An aspartate in a loop of the putative quinol monooxygenase from Serratia is the most distinctive residue of the site considered here. It places a negative charge between a helix and a strand that both present hydrophobic side chains to a nanobody (VHH) binder. All complexes described are computer models, and the binding outcomes are predicted from them rather than measured.

Target sequence: MEVRVIATLQAKPDSIEVVSDAVHEIIEASRLEVGNLQYDLHRDMDQPGTFVFFERWASSEALEKHNATEHFKRFVSQVDGKLEALDIKKLKKIA

Starting nanobody: EVQLVESGGGLVEAGGSLRLSCVASGLDFPFVIMAWFRQVPGQEREFVSHIGLTDAYTYYADSVKGRFTISRDNAKNAMYLQMNELKPDDTAVYYCAARRVRRNQGLGPEGYEFWGQGTQVTVSS

Computed backbone of the complex, before any changes:
Amino acid sequence: MEVRVIATLQAKPDSIEVVSDAVHEIIEASRLEVGNLQYDLHRDMDQPGTFVFFERWASSEALEKHNATEHFKRFVSQVDGKLEALDIKKLKKIA
Amino acid sequence: EVQLVESGGGLVEAGGSLRLSCVASGLDFPFVIMAWFRQVPGQEREFVSHIGLTDAYTYYADSVKGRFTISRDNAKNAMYLQMNELKPDDTAVYYCAARRVRRNQGLGPEGYEFWGQGTQVTVSS
């Protein structure tokens, strides 16, 4: 069944540009994955350096395949050590 | 549900080596910080080592630096502790722990949300 993800990344103050580059870079490859239905990046209107992804995946298996891709592994490597906070919510739509 | 399961403990002579493993389930493993703690009966849990989202960011307690190496394999949802040149003072129950990335400046156990059941390491003279 479809899985929705909200991922919030808050960059350390000295790493905003590096994290910004990383979150922009991963978008195109993620959208090309067969199981990706939505992959949208947002910036928090009130908190500089906070980025939020809204994602939809066709199944839990599609999300697992995303986490195994080279573009995802590169993304994790790019943001490691650069974040004040990282929050991942996996959601099912219920209404 | 989140589970952290340690393995690899045992009895070893001083100077020997052991490799501990921690396998995680129910977590977004690439997005959590992982750590090893240890505890001797009657004492509080002692920080041993932690690792960031990849092997690029590791930190060690002074008592184990140079002898222990922490690593992780995100494809296997696993973290490891290679323990070399073991001493009797390393005898303890070793715990795997995980936490989300948060503003947390301390090395203490209070910042960690998920814990394994522990594995005994005994180092004989």
């Amino acid at each position: 069944m479809e899985v929705r993800v909200i991922a919030t990344l808050q960059a350390k103050p000295d790493s905003i540009e590096v994290v910004s580059d990383a979150v922009h870079e991963i978008i195109e490859a993620s959208r090309l994955e067969v199981g990706n239905l939505q992959y949208d990046l947002h910036r928090d209107m009130d908190q500089p350096g906070t980025f939020v992804f809204f994602e939809r995946w066709a199944s839990s298996e599609a999300l697992e395949k995303h986490n195994a891709t080279e573009h995802f592994k590169r993304f994790v490597s790019q943001v490691d050590g650069k974040l004040e906070a990282l929050d991942i919510k996996k959601l099912k739509k219920i209404a | 549900e989140v589970q952290l399961v340690e393995s690899g403990g045992g009895l070893v002579e001083a100077g020997g080596s052991l490799r501990l493993s921690c396998v995680a389930s129910g977590l977004d493993f690439p997005f959590v910080i992982m750590a090893w703690f240890r505890q001797v009966p009657g004492q509080e849990r002692e920080f041993v080592s932690h690792i960031g989202l990849t092997d690029a960011y590791t930190y060690y307690a002074d008592s184990v630096k140079g002898r222990f190496t922490i690593s992780r394999d995100n494809a296997k949802n696993a973290m490891y502790l290679q323990m070399n040149e073991l001493k009797p003072d390393d005898t303890a129950v070793y715990y795997c722990a995980a936490r989300r990335v948060r503003r947390n400046q301390g090395l203490g156990p209070e910042g960690y949300e998920f814990w394994g059941q522990g594995t005994q390491v005994t180092v004989s003279s």

Numbering runs sequentially along each chain and follows no antibody scheme. The aspartate is target D80, which the starting binder meets with L53, T54 and Y57 of CDR2. In CDR1, P30 and F31 lie against target F72, with F31 also reaching L86 and I88, while binder D28 touches target I88 and forms a salt bridge with K90. In CDR3, V101 and R103 pair through their backbones with target strand residues L86 and E84. Each mutant is made from, and compared with, the best design so far, called the working design.

The binder is changed by Y57R in CDR2, with no net effect on predicted binding. The tyrosine rests on target D80 and G81 and hydrogen-bonds to K82. Arginine keeps the packing but exchanges that hydrogen bond for a salt bridge with D80, apparently an even trade. The starting design is retained.

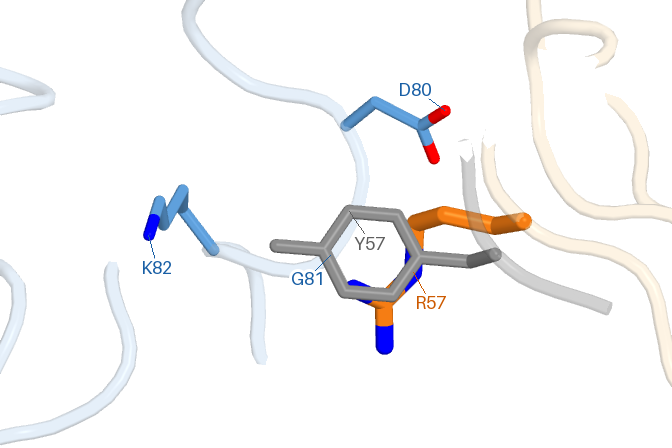
Y57R beside target D80, G81 and K82, with the old side chain in gray, the new one in orange and target residues in blue. Only one of the repeated predictions is pictured each time, with dashes for its possible hydrogen bonds; the description keeps to bonds found in a majority of the models.

What T54Y in CDR2 produces is much weaker predicted binding. The threonine sits against target V76 and D80 and hydrogen-bonds to D80 through both backbone and side chain. The mutant cannot be placed reliably on the target, plausibly because a large ring does not fit where a short hydroxyl side chain reaches the aspartate. T54 stays.

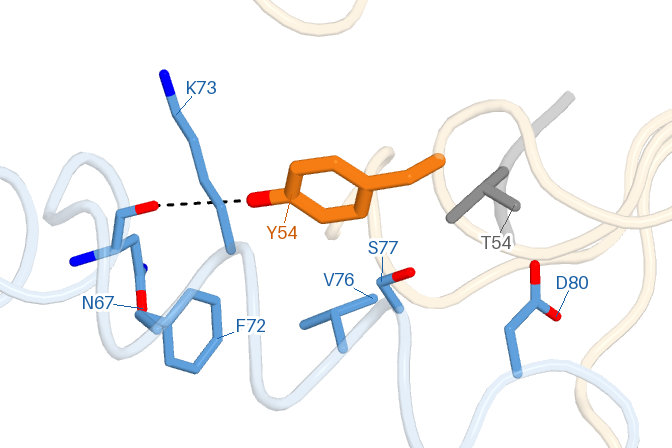
T54Y among target residues including F72, V76, S77 and D80.

According to the prediction, the CDR1 mutant F31L binds the target better than the working design. Leucine contacts the same hydrophobic target residues as phenylalanine, F72, L86 and I88, so the contacts alone do not explain the gain. A smaller, more flexible side chain may settle more easily between helix and strand. F31L is carried forward.

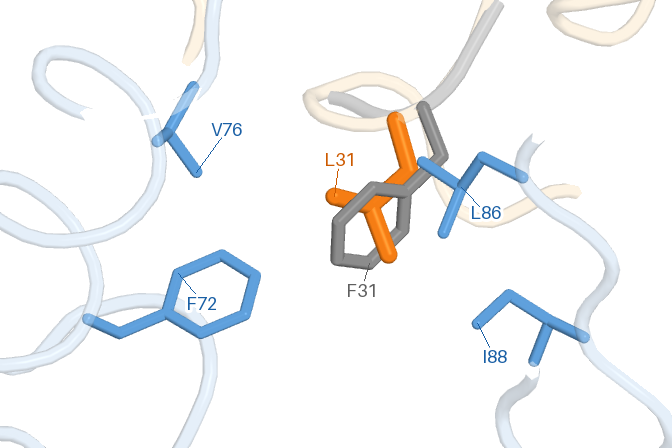
F31L with target F72, V76, L86 and I88.

For V101L in CDR3, the model expects binding to fall. Valine lies against target L83, A85 and L86. Leucine keeps the backbone hydrogen bond with L86, but its packing shifts from L86 to E84. Exchanging a hydrophobic partner for an acidic one may cost more than is recovered by a new hydrogen bond from binder R103 to target Q10. The substitution is dropped.

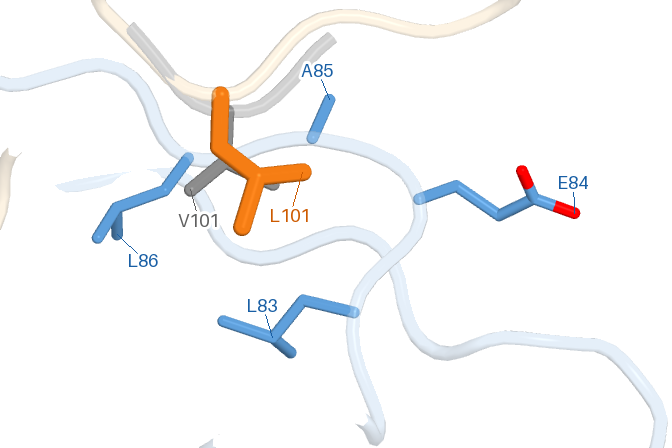
V101L alongside target L83, E84, A85 and L86.

The binder is changed by L53K in CDR2, and what follows for predicted binding is severe impairment. In the working design, L53 packs against target V76 and D80 and makes a backbone hydrogen bond to D80. Although lysine could in principle pair with the aspartate, no dependable complex emerges, suggesting that nonpolar contact matters more here than complementary charge. L53 is kept.

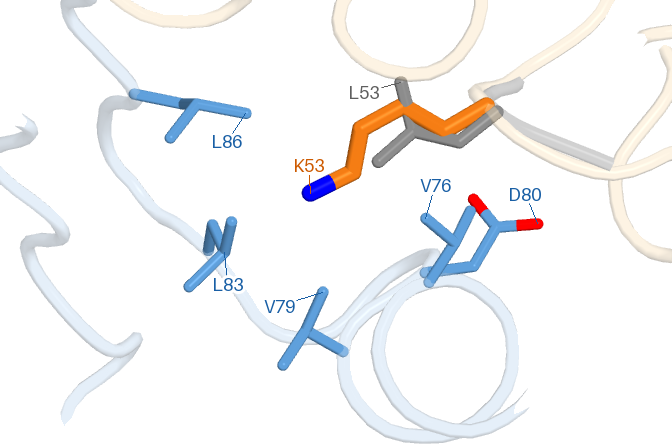
L53K laid onto the earlier design's pose, near target V76, V79, D80 and L83.

What Y57R and V101I produce together is tighter predicted binding. R57 stays against target D80 and G81 without the tyrosine's hydrogen bond to K82, and this time shows no salt bridge. I101 preserves the valine's contacts with target L83, A85 and L86, while binder T54 loses its packing against D80. Isoleucine may fill the space better while keeping valine's β-branched shape, but it is not tested alone, so the gain belongs to the pair. Both enter the working design.

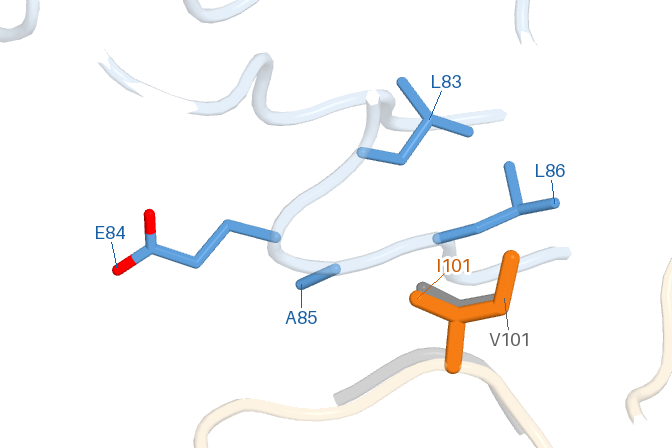
V101I with target L83, E84, A85 and L86.

According to the prediction, the I101T mutant binds far worse than the working design. Isoleucine covers target L83, A85 and L86, whereas the mutant has no well-defined binding mode. Threonine is also β-branched, so branching appears insufficient when the side chain is smaller and brings a hydroxyl to a nonpolar surface. I101 remains.

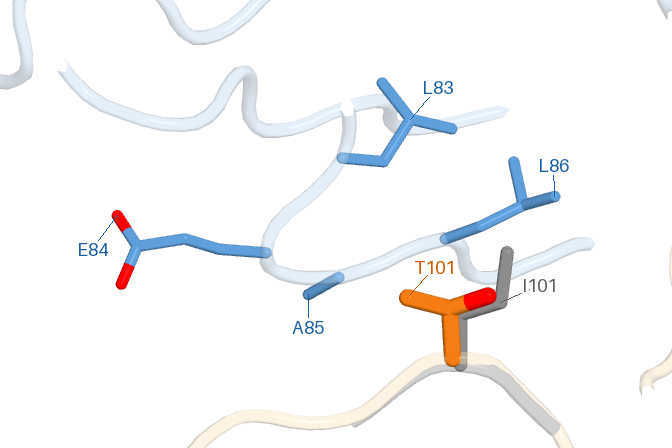
I101T next to target L83, E84, A85 and L86.

For L31Y, G52R and R103K, one in each CDR, the model expects binding to fall steeply. Beforehand, L31 occupies the target's F72, L86 and I88 patch, G52 only grazes D80, and R103 lies along E84. The mutant's placement is too uncertain to assign contacts. A hydroxyl in the patch or a bulky replacement for glycine could be responsible, but the effects cannot be separated. None is adopted.

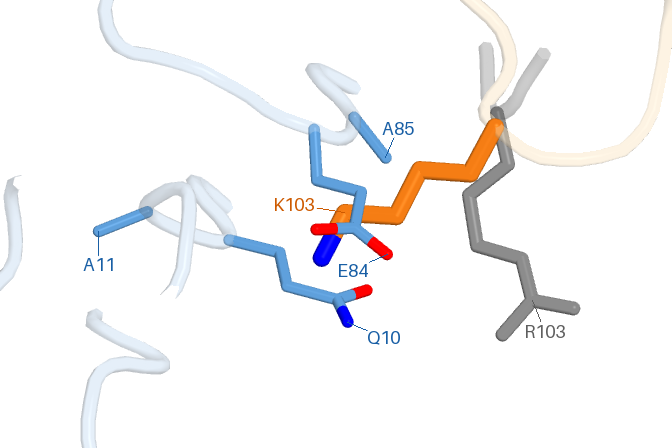
R103K superimposed on the earlier design's pose, with target Q10, A11, E84 and A85.

The binder is changed by L31F, L53P and I101L, and predicted binding is heavily impaired. No trustworthy pose replaces the former contacts around target F72, D80 and L86. Phenylalanine at 31 and leucine at 101 have each fared less well in earlier comparisons, and proline lacks the amide hydrogen that position 53 probably offers to D80. Any of these may contribute, and the mutant is set aside.

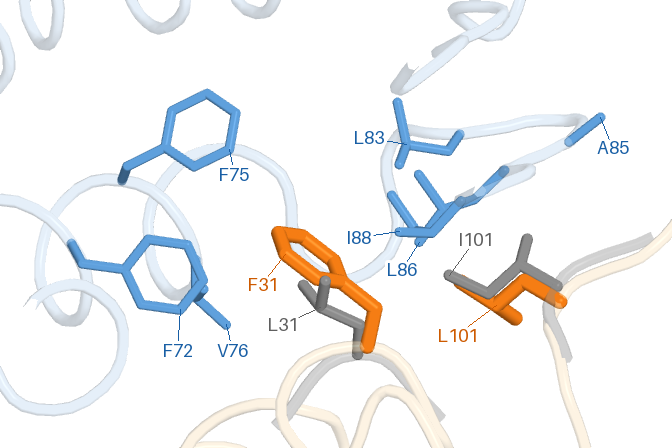
I101L and L31F with target residues including F72, L83, L86 and I88.

What L53A, I101V and R103S produce is far weaker modelled binding. All three shorten side chains that rest on the target, at V76 and D80, at L83, A85 and L86, and at E84, respectively. The mutant finds no convincing orientation, perhaps because too much contact surface goes at once. The working design stands.

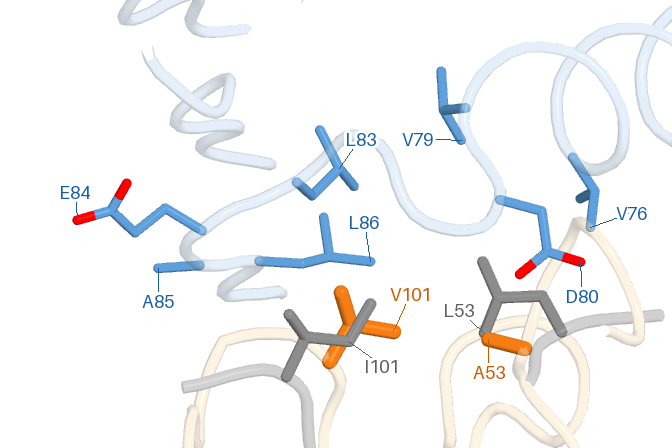
I101V and L53A laid onto the earlier design's pose, near target V76, D80, L83 and L86.

According to the prediction, the mutant carrying T54I and I101V binds much worse than the working design. Its contacts cannot be modelled reliably. Isoleucine has no hydroxyl to continue the threonine's side-chain hydrogen bond to target D80. Because earlier designs accommodate V101 against the target strand, T54I is the likelier cause, though it is not isolated. Neither is kept.

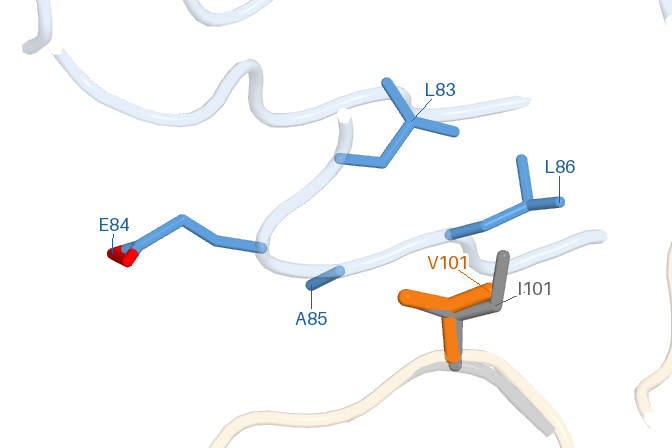
I101V beside target L83, E84, A85 and L86.

For R102K in CDR3, the model expects binding to hold. Arginine only brushes target E84, and lysine makes similarly marginal contact with E84 and A85. Conserving the charge at so peripheral a position presumably changes little. R102 stays in the working design.

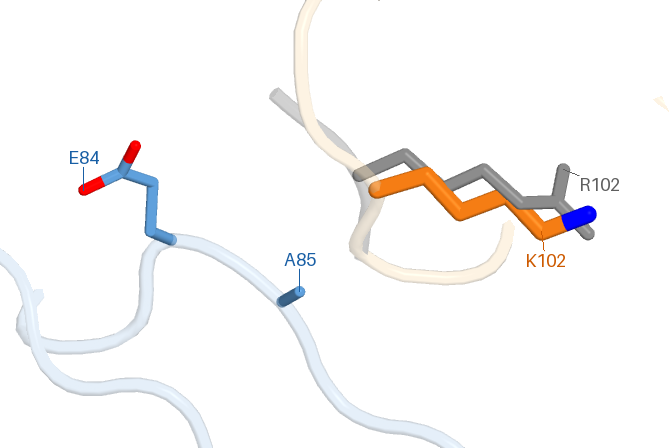
R102K with target E84 and A85.

The binder is changed by L53F, T54S and I101L, and a large predicted impairment follows. The original residues engage target V76, D80 and the stretch from L83 to L86, but the mutant cannot be positioned with confidence. Serine retains a hydroxyl, yet its missing methyl group, the ring at 53 or the altered branching at 101 could each disturb the fit. All three are discarded.

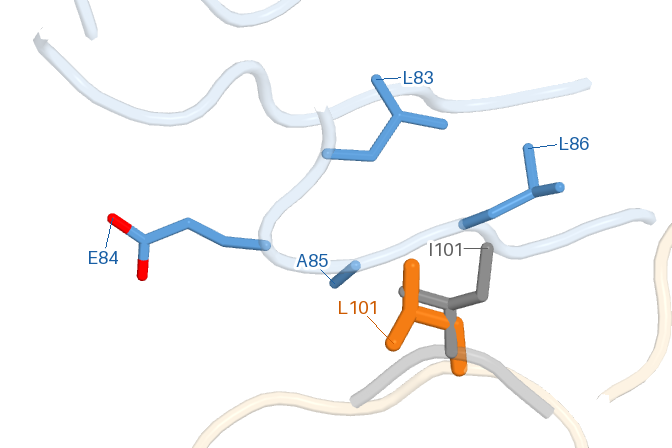
I101L alongside target L83, E84, A85 and L86.

What I33E in CDR1 produces together with N104G and G111S in CDR3 is tighter predicted binding. None of the original residues contacts the target steadily, nor do G104 and S111, and E33 brings a like charge near target D80, which would ordinarily be unfavorable. Binder T54 regains its packing against D80, but the direct contacts do not account for the result. An indirect effect on loop shape is possible. All three substitutions are carried forward.

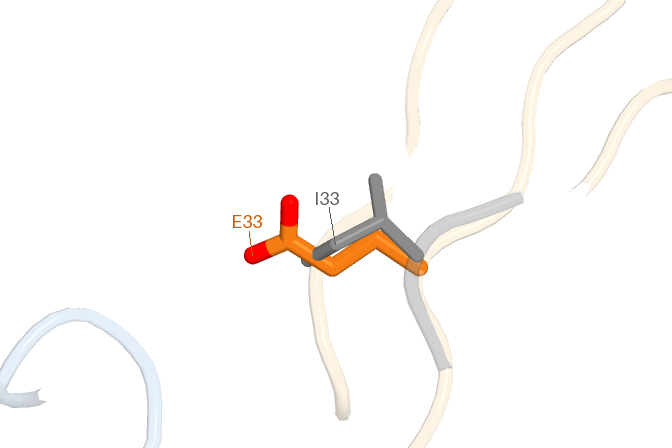
I33E, with no target residue near enough to be drawn.

According to the prediction, the mutant combining the reversions L31F, R57Y and I101V binds far worse than the working design. F31 still meets target F72, L86 and I88, and V101 packs against L83, A85 and L86. However, Y57 lacks the salt bridge that R57 now makes with target D80, and binder L53 loses contact with V76. Binder E33 also ceases to lie near D80, evidently without offsetting the losses. This supports L31, R57 and I101 as a group, and they remain.

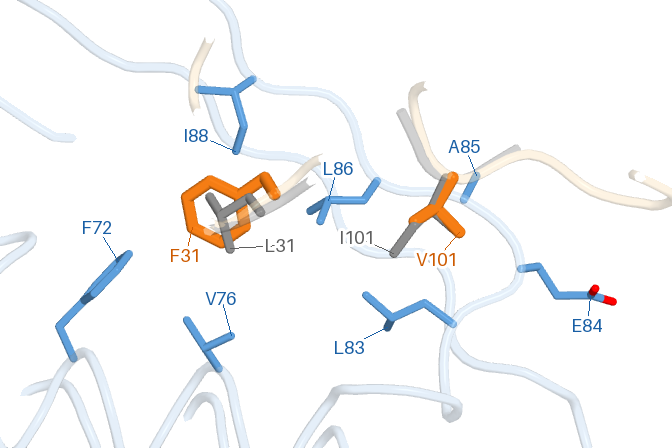
I101V and L31F with target residues including F72, V76, L83, L86 and I88.

For L53Y, the model expects binding to fall sharply. Tyrosine keeps the leucine's contacts with target V76 and D80 and extends to V79 and L83, while binder R103 stops packing against target E84. The ring may gain local contact at the expense of how CDR3 sits on the strand, so a broader footprint need not mean a better fit. Leucine is retained.

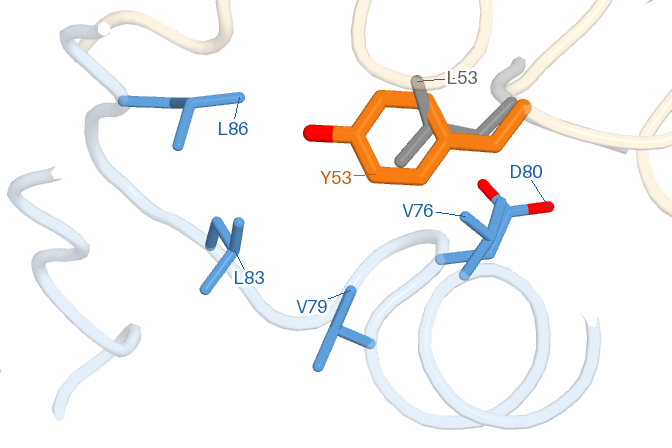
L53Y among target V76, V79, D80, L83 and L86.

The binder is changed by L53E, and what follows for computed binding is severe impairment. The leucine's contacts with target V76 and D80 give way to an uncertain placement. A carboxylate here would face both nonpolar surface and the negative charge of D80, a likely mismatch on either count. The substitution is rejected.

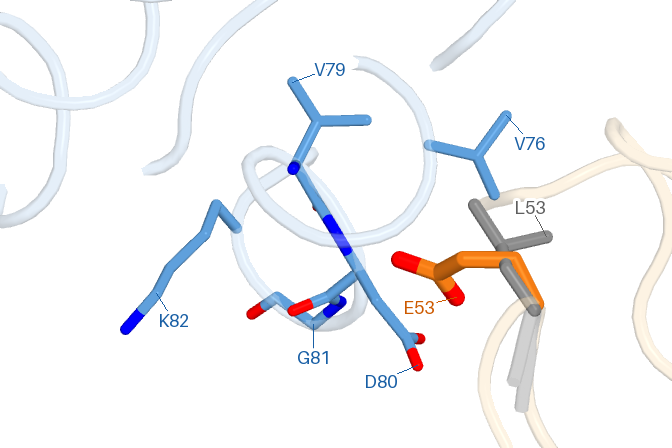
L53E overlaid on the earlier design's pose, with target V76, V79, D80, G81 and K82.

What D28N in CDR1 and G52R in CDR2 produce is much weaker predicted binding. No reliable complex is obtained. Asparagine removes the charge behind the salt bridge from D28 to target K90, and arginine adds bulk where glycine only skims target D80. Both mutants containing G52R fare poorly, but neither isolates it. The working design is unchanged.

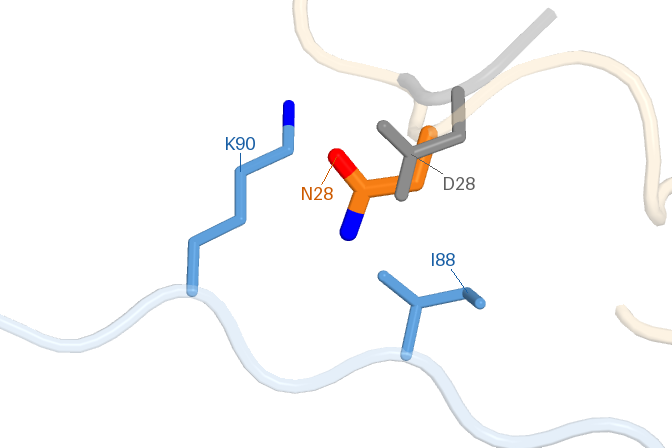
D28N laid onto the earlier design's pose, beside target I88 and K90.

The best design overall carries F31L, I33E, Y57R, V101I, N104G and G111S. It is predicted to bind far better than the starting nanobody, and its interface is modelled with confidence.

Final sequence: EVQLVESGGGLVEAGGSLRLSCVASGLDFPLVEMAWFRQVPGQEREFVSHIGLTDARTYYADSVKGRFTISRDNAKNAMYLQMNELKPDDTAVYYCAARRIRRGQGLGPESYEFWGQGTQVTVSS

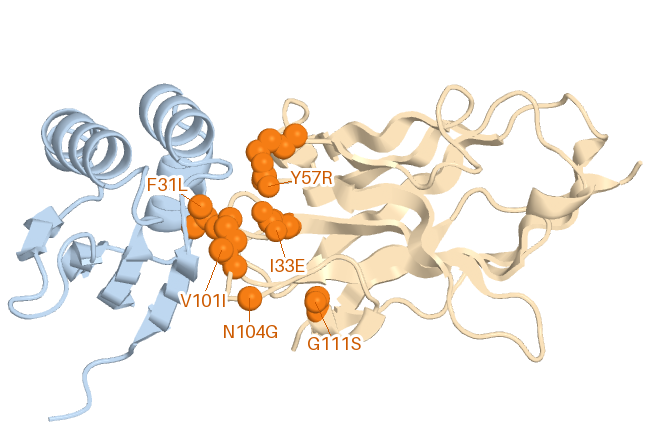
The whole final complex, with the target in pale blue, the binder in pale orange and side chains that differ from the start as orange spheres.

The predictions favor a binder that combines polar contacts to target D80 with moderately sized aliphatic side chains on the neighboring hydrophobic surface. Around D80, they favor binder T54 for its hydrogen bonds and L53 for its backbone bond and its packing against target V76. Binder R57 adds a salt bridge, although it brings no predicted gain alone. Leucine is preferred to phenylalanine at binder position 31, facing target F72, L86 and I88. Position 101 does best with a nonpolar, β-branched residue, and its backbone and that of R103 pair with the target strand at L86 and E84. Binder P30 on target F72 and D28 opposite K90 complete the interface, while E33, G104 and S111 are supported only as a set.

The predictions argue against charge of either sign or tyrosine at binder position 53, a bulky residue at 54, and leucine or threonine at 101. Arginine at 52 and loss of the charge at 28 are also suspect, though seen only in combinations. Across the site, the models appear to reward closely fitting side chains over simply larger ones.